Substitutions in a minibinder against an SRPBCC family protein

Target, an SRPBCC family protein: MENLSSYESRIGKIRSGEEKIFNFVTDMRNFSRFLPGHTVENWEASADKCSFEVSPVGKSRISIVRKDPYNTVKYTGYGLNNTEFNLWVQLKELHANDTRVKLTIKADLNPGLKMLASKYIKDFLDKLVSGMEEFKDWDNTNC

Starting binder: QKEEEEEEEKEELEEKLKQAERRLKRIQEKWEKEAENGEDKDYIRLAKYFLSVFIFMQLLMSL

Modelled complex:
Amino acid sequence: MENLSSYESRIGKIRSGEEKIFNFVTDMRNFSRFLPGHTVENWEASADKCSFEVSPVGKSRISIVRKDPYNTVKYTGYGLNNTEFNLWVQLKELHANDTRVKLTIKADLNPGLKMLASKYIKDFLDKLVSGMEEFKDWDNTNC
Amino acid sequence: QKEEEEEEEKEELEEKLKQAERRLKRIQEKWEKEAENGEDKDYIRLAKYFLSVFIFMQLLMSL
Repeated sequence: MENLSSYESRIGKIRSGEEKIFNFVTDMRNFSRFLPGHTVENWEASADKCSFEVSPVGKSRISIVRKDPYNTVKYTGYGLNNTEFNLWVQLKELHANDTRVKLTIKADLNPGLKMLASKYIKDFLDKLVSGMEEFKDWDNTNC
Repeated sequence: QKEEEEEEEKEELEEKLKQAERRLKRIQEKWEKEAENGEDKDYIRLAKYFLSVFIFMQLLMSL
């Protein structure tokens, strides 16, 4: 039985193919090309992982831990005490350049937080889905 | 008496959660202002939302 809290986004509709989306989101360097110079500091990235610092939050790390071309990507993010949470990006191409996306987070949250955090987490996930729906340059990768 | 303590703990946790959200929103606003001089708005917005998910979860897990 799974003991983790699970949170899902709405289903998004992206006007691109699943392979292009998958290739973009599986290279962490694609998220760094135009970062602001003072808000996010000490950015380091390879294809599979990145780290950066944001004051006053501190250092953040993200790793890609599973790639199932071209429909599933799993990321791990980290809390302060080596605790981990996971984010999945799930893609399903229905037609040419018409792909559905769903995002899922699983995390072991403080029991008091599980229900309270749900609306906040969903809001952030839904905003990311909206950003993916609006983004047009899935072909423009930078390795 | 015990129920009052549990209610107070829930209210305190709710306030900390709201504070975490406000902190992240301030970071996002600063990010947006710095990016206004950039040419690739949609890319910056995508990167902002993507990284914000991880930043918010990191804040939550610290509570």

All structures and outcomes here are computed predictions, and none has been measured experimentally.

1. With R45L/L51M/F56W/L63I in the binder, predicted binding suffers. M51, W56 and I63 keep their predecessors' partners, and W56 adds target I121. However, the salt bridge from binder R45 to target E134 disappears, and binder V53 loses target F124. These losses may outweigh the gain, and the starting design stays.

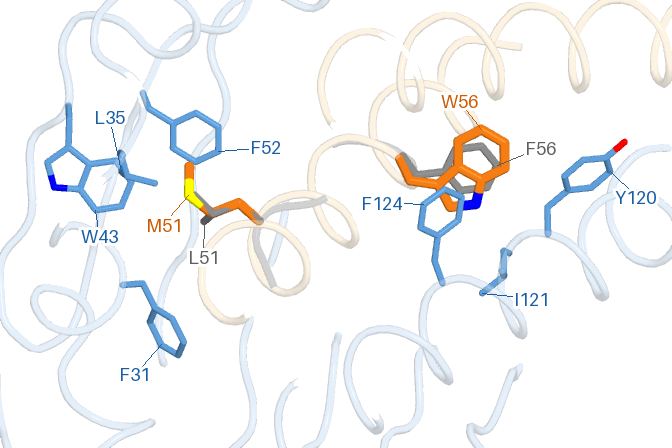
L51M/F56W near target W43, F52, Y120 and F124, with old side chains gray, new ones orange and target residues blue. The close-ups each come from a single predicted structure, whose polar contacts are dashed; the description keeps to bonds found in a majority of the models.

2. L46I/F54V: modelled binding deteriorates versus the best design so far. Binder I46 loses target F24. Binder F54 lies against target I62, Y75, G77, F85 and L87, whereas the smaller valine reaches only target F52 and F85. Poorer hydrophobic packing is a plausible cause, but neither substitution is tested alone.

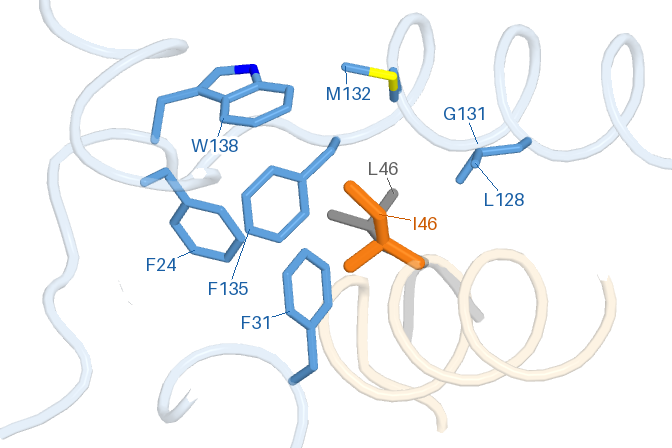
L46I with target F24, M132, F135 and W138.

3. Y43R/F50H/L51F/F54M, set against the best design so far, is predicted to bind more weakly. Arginine lacks the hydrogen bonds that binder Y43 makes to the backbone of target N30, S32 and R33. The more polar H50 loses target M28 and F31, and binder R45 loses its salt bridge. M54 keeps most of its partners and F51 packs more widely, apparently without compensating.

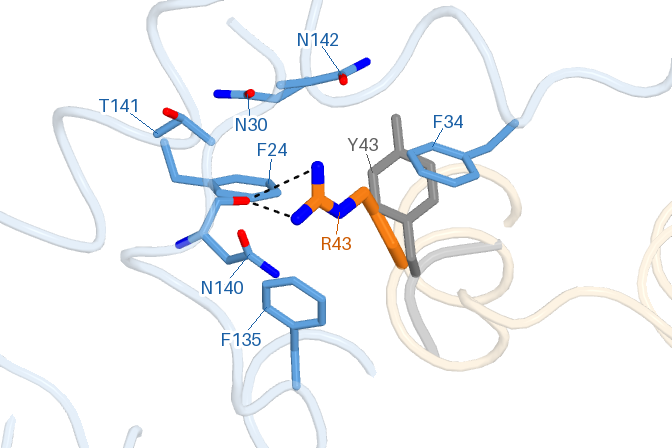
Y43R with target F24, N30, F34 and F135.

4. L13F/L17F gives a binder expected to be looser than the best design so far. On the binder's first helix, F17 adds target L113, but F13 and nearby K10 both lose target L116. The rings may fit this hydrophobic patch less well than the leucines do.

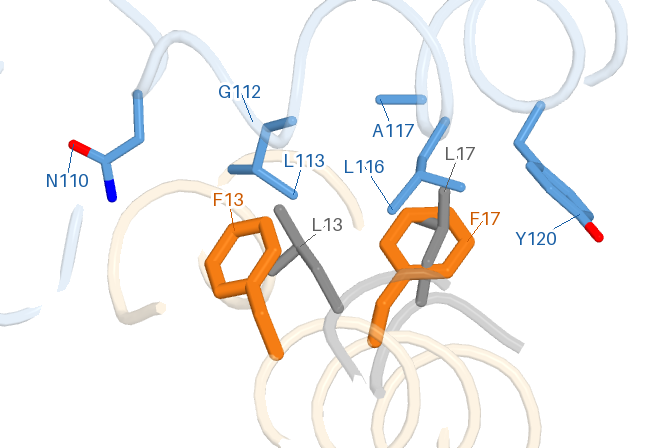
L13F/L17F with target L113, L116 and Y120.

5. The binder is modified through L46E/L60N, and its predicted affinity falls sharply. Binder L46 ordinarily rests against target F24, M132, F135 and W138, and L60 against target A117 and I121. The variant cannot be placed reliably, so its contacts are unknown. Burying a charge and an amide among nonpolar groups probably costs too much, since both must shed water.

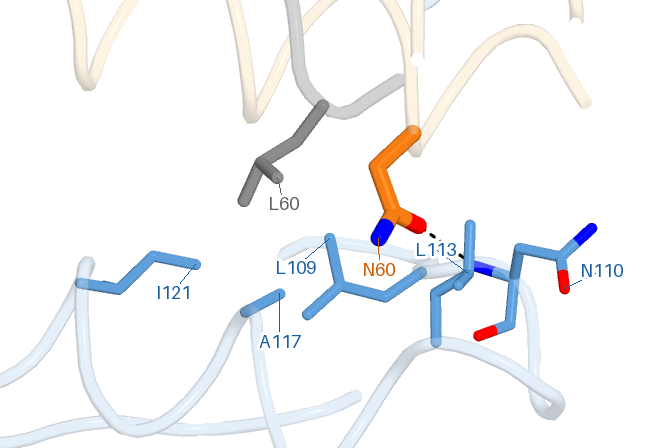
L60N with target L113, A117 and I121.

6. With F54Y/L60K applied, computed binding is greatly reduced. Again, no trustworthy bound arrangement emerges. Tyrosine brings a hydroxyl to the largely nonpolar site around target I62 and F85, while lysine brings a charge toward target A117 and I121. Either could be responsible.

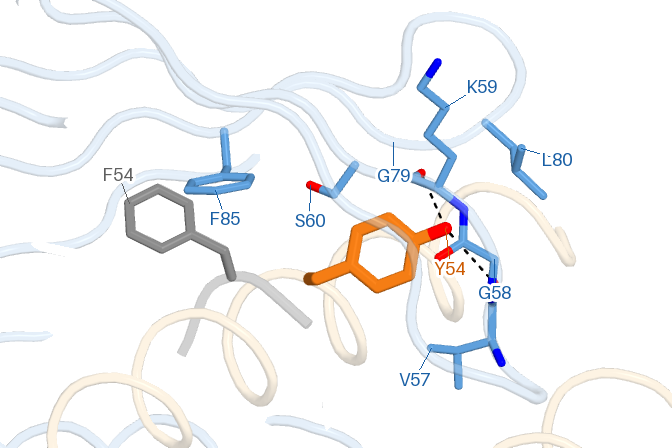
F54Y with target V57, S60, L80 and F85.

7. As for V53I/M57I, predicted binding is essentially unaffected. Binder I57 keeps target F85, I105 and I121, while I53 trades target L125 and L128 for I105. This stretch of the second helix seems to accept similar hydrophobic side chains, but the pair is not carried forward.

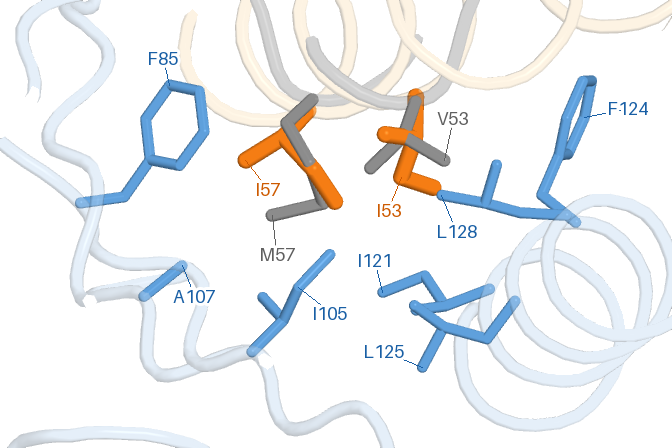
V53I/M57I with target F85, I105, I121 and F124.

8. E14F/I44W: modelled binding holds steady versus the best design so far. Binder F14 settles against target L116 and W44 against target F34, residues their predecessors only graze. Binder K10 meanwhile loses target L116. The added bulk brings no clear benefit and is not kept.

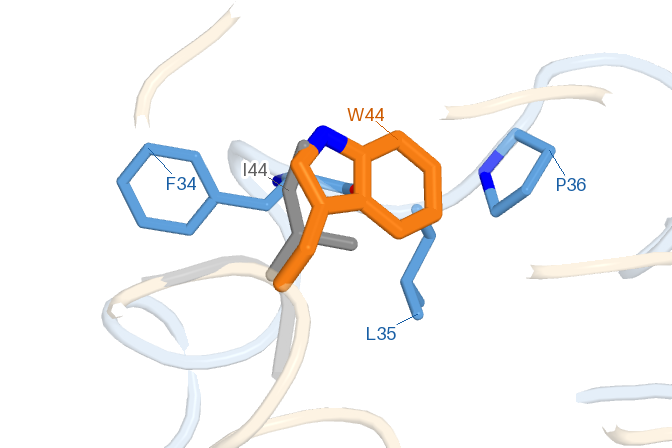
I44W with target F34, L35 and P36.

9. L17I/K30N/Y49L/V53I, compared with the best design so far, is predicted to be about equivalent. Binder I17 keeps its hydrophobic patch and adds target L113, N30 meets target T39, and I53 exchanges target L128 for I105. Binder L49 still touches target K127 and L128, suggesting that a ring is dispensable there. The set is not adopted.

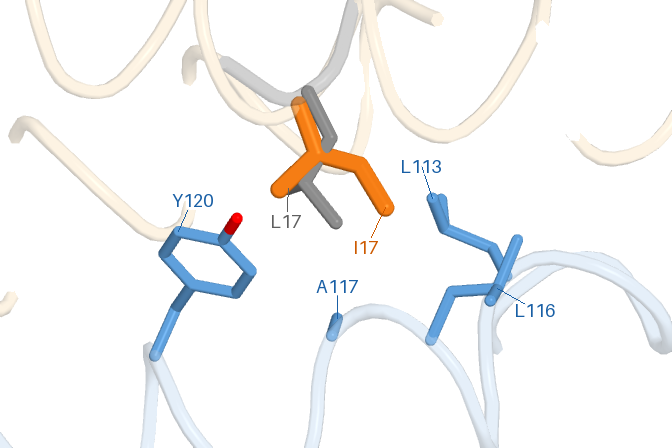
L17I with target L113, L116, A117 and Y120.

10. E34F/F54T gives a binder expected to be on par with the best design so far. Binder position 34 gives up hydrogen bonds to target T39 and lies against target F34, L35 and P36, while T54 retains only target F85. The contacts do not readily explain why losing so much packing is tolerated, though the new ring might compensate. Neither substitution is kept.

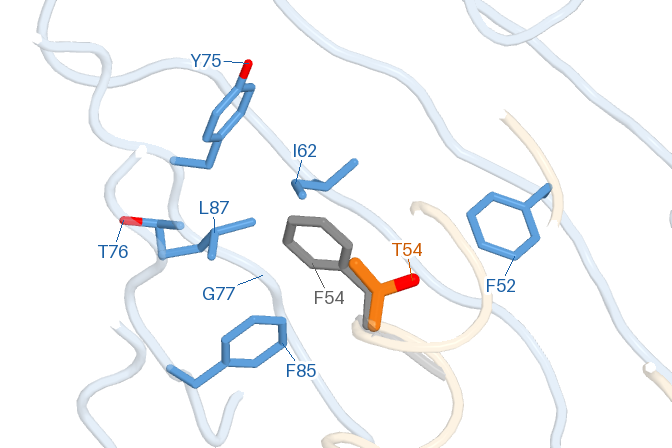
F54T with target I62, Y75, F85 and L87.

11. Y49W/L51I modifies the binder, and its computed affinity stays about level. Both positions keep their partners, with W49 adding target F124 and I51 adding target F34. Extra contact again brings no clear gain, so the starting design remains.

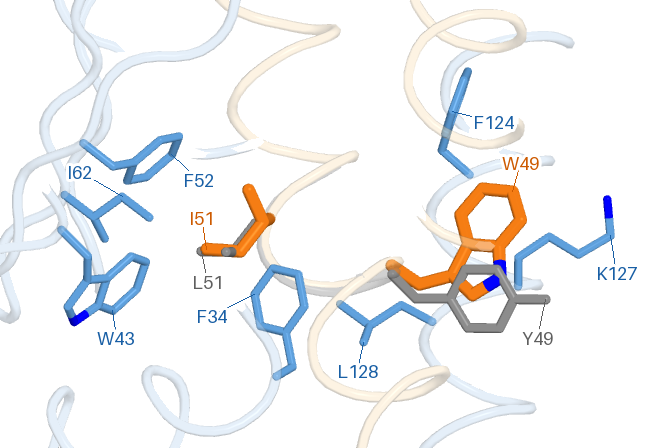
Y49W/L51I with target F34, F52, F124 and K127.

12. With L17E/L24R/R45L/Y49F applied, predicted binding is greatly reduced. The charged E17 and R24 only brush target L116 and F124, where the leucines pack, and L45 cannot form the salt bridge to target E134. Binder F49 keeps the tyrosine's partners. Charge on the first helix's hydrophobic face is a likely contributor.

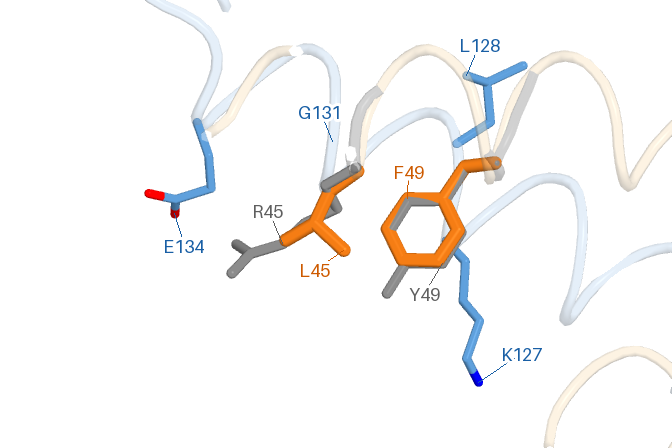
R45L/Y49F with target K127, L128, G131 and E134.

13. In the case of L13Y/L17N/R23N/F54Y, modelled binding suffers badly. The complex is too uncertain for new contacts to be read. Binder R23 has little contact to lose, but L13 and L17 cover the target helix around L116, and F54 occupies a largely nonpolar site. Added polarity at these positions may be the trouble.

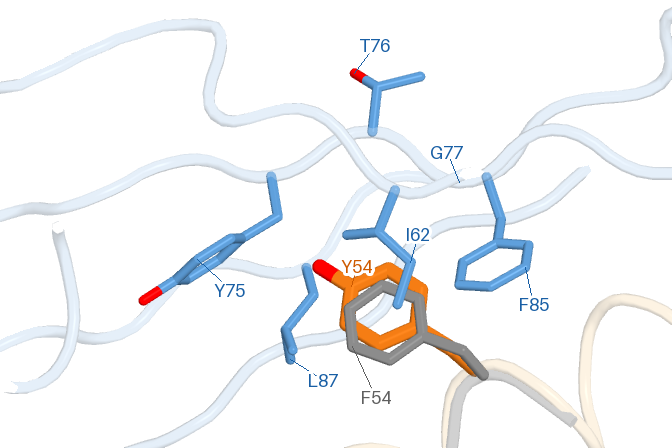
F54Y with target I62, Y75, F85 and L87.

14. E34M/M57D: predicted binding deteriorates severely versus the best design so far, leaving no dependable placement. Methionine cannot reproduce the side-chain hydrogen bonding of binder E34, but phenylalanine is tolerated there in trial 10. Suspicion therefore falls on D57, a charge where the original methionine meets target F85, I105 and I121.

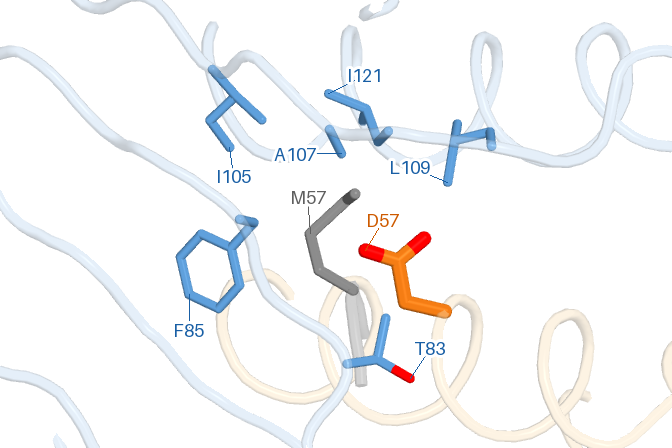
M57D with target F85, I105 and I121.

15. L24V/M61V, set against the best design so far, is predicted to bind more strongly. Binder V24 keeps target F124, and V61 keeps target T83 and F85 while releasing G79 and E84. Binder Q58 now touches target L80, and binder S62 hydrogen bonds to that residue's backbone. Smaller side chains may let the helix settle against this loop, though neither substitution can be credited alone. Both are carried forward.

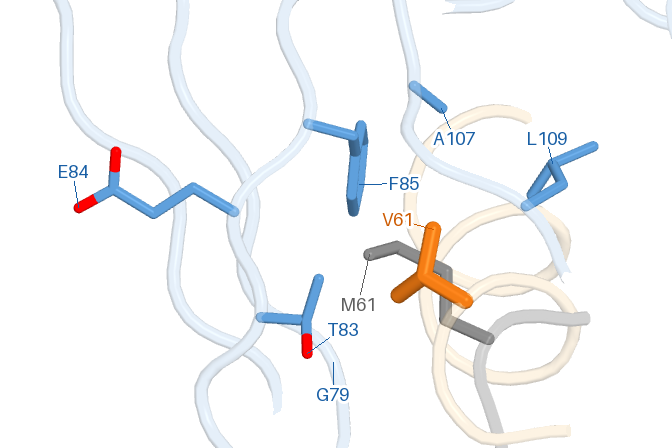
M61V with target G79, T83, E84 and F85.

16. E14R/Y49N/I55L/M57V gives a binder expected to be tighter than the best design so far. Binder N49 keeps its partners and adds a hydrogen bond to the backbone of target K127. Binder R14 and L55 preserve existing contacts, while V57 holds target F85 and I105 but loses I121. Elsewhere, binder W31 and E39 gain target F34, and binder E34 bonds to the backbone of target H38. The new hydrogen bonds may help, but the gain belongs to the whole set, which is carried forward.

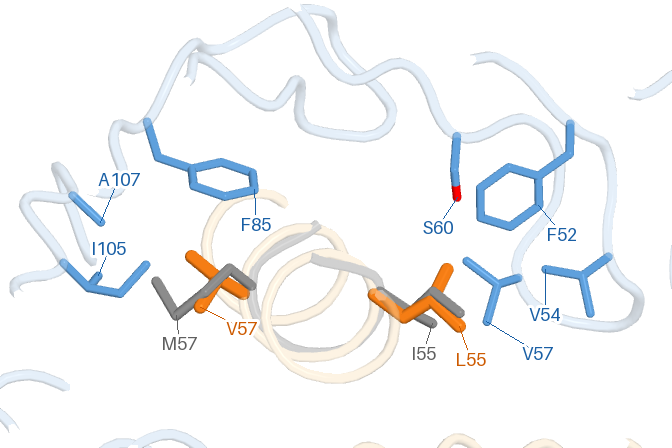
I55L/M57V with target F52, V54, V57, F85 and I105.

17. The binder is altered by L55A/L59R, and its modelled affinity falls. Binder L55 covers target F52, V54 and V57, a patch that alanine hardly reaches. R59 adds a hydrogen bond to the backbone of target V57, but binder E34 loses its bonds to the backbone of target H38 and T39. The losses probably outweigh the new bond, and the pair is dropped.

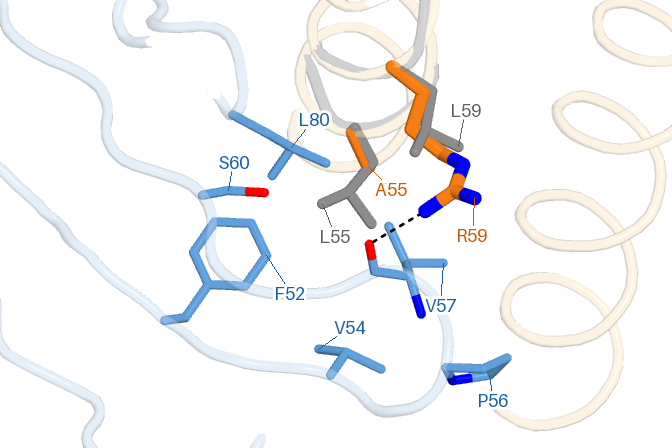
L55A/L59R with target F52, V54, V57 and S60.

The best design overall comes from trial 16 and carries E14R/L24V/Y49N/I55L/M57V/M61V. Its interface is modelled with confidence, and it is predicted to bind better than the start.

Final binder: QKEEEEEEEKEELREKLKQAERRVKRIQEKWEKEAENGEDKDYIRLAKNFLSVFLFVQLLVSL

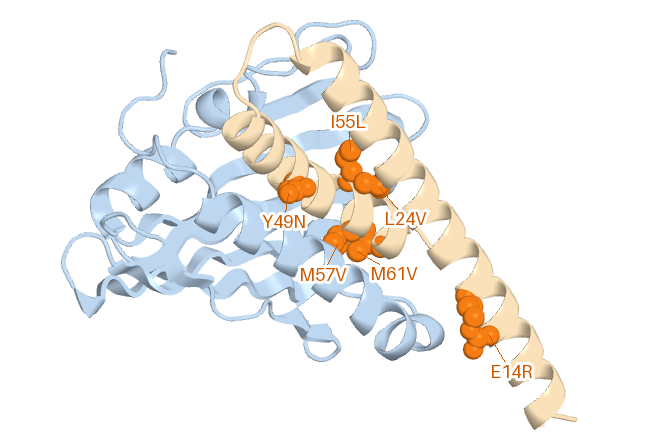
The final complex, with the target pale blue, the binder pale orange and side chains that differ from the start as orange spheres.

Against this target, the predictions favor a hydrophobic face on the binder's second helix. Binder L46 meets target F24, M132 and W138, F50 and F54 lie around target Y75, and L55 covers target F52, V54 and V57. Compact nonpolar side chains suffice at binder positions 53, 57 and 61. On the first helix, aliphatic residues at 13, 17 and 24 suit the target helix running from G112 through F124.

Around this core, the favored design keeps polar links from binder E34, Y43, N49, Q58 and S62 to the target backbone, and a salt bridge from binder R45 to target E134. Larger aromatic side chains bring no predicted gain in the combinations tried. Above all, the predictions favor keeping charged or amide side chains away from binder positions 17, 24, 46, 57 and 60, and tyrosine away from 54. Because every trial combines substitutions, these preferences for individual positions remain inferences.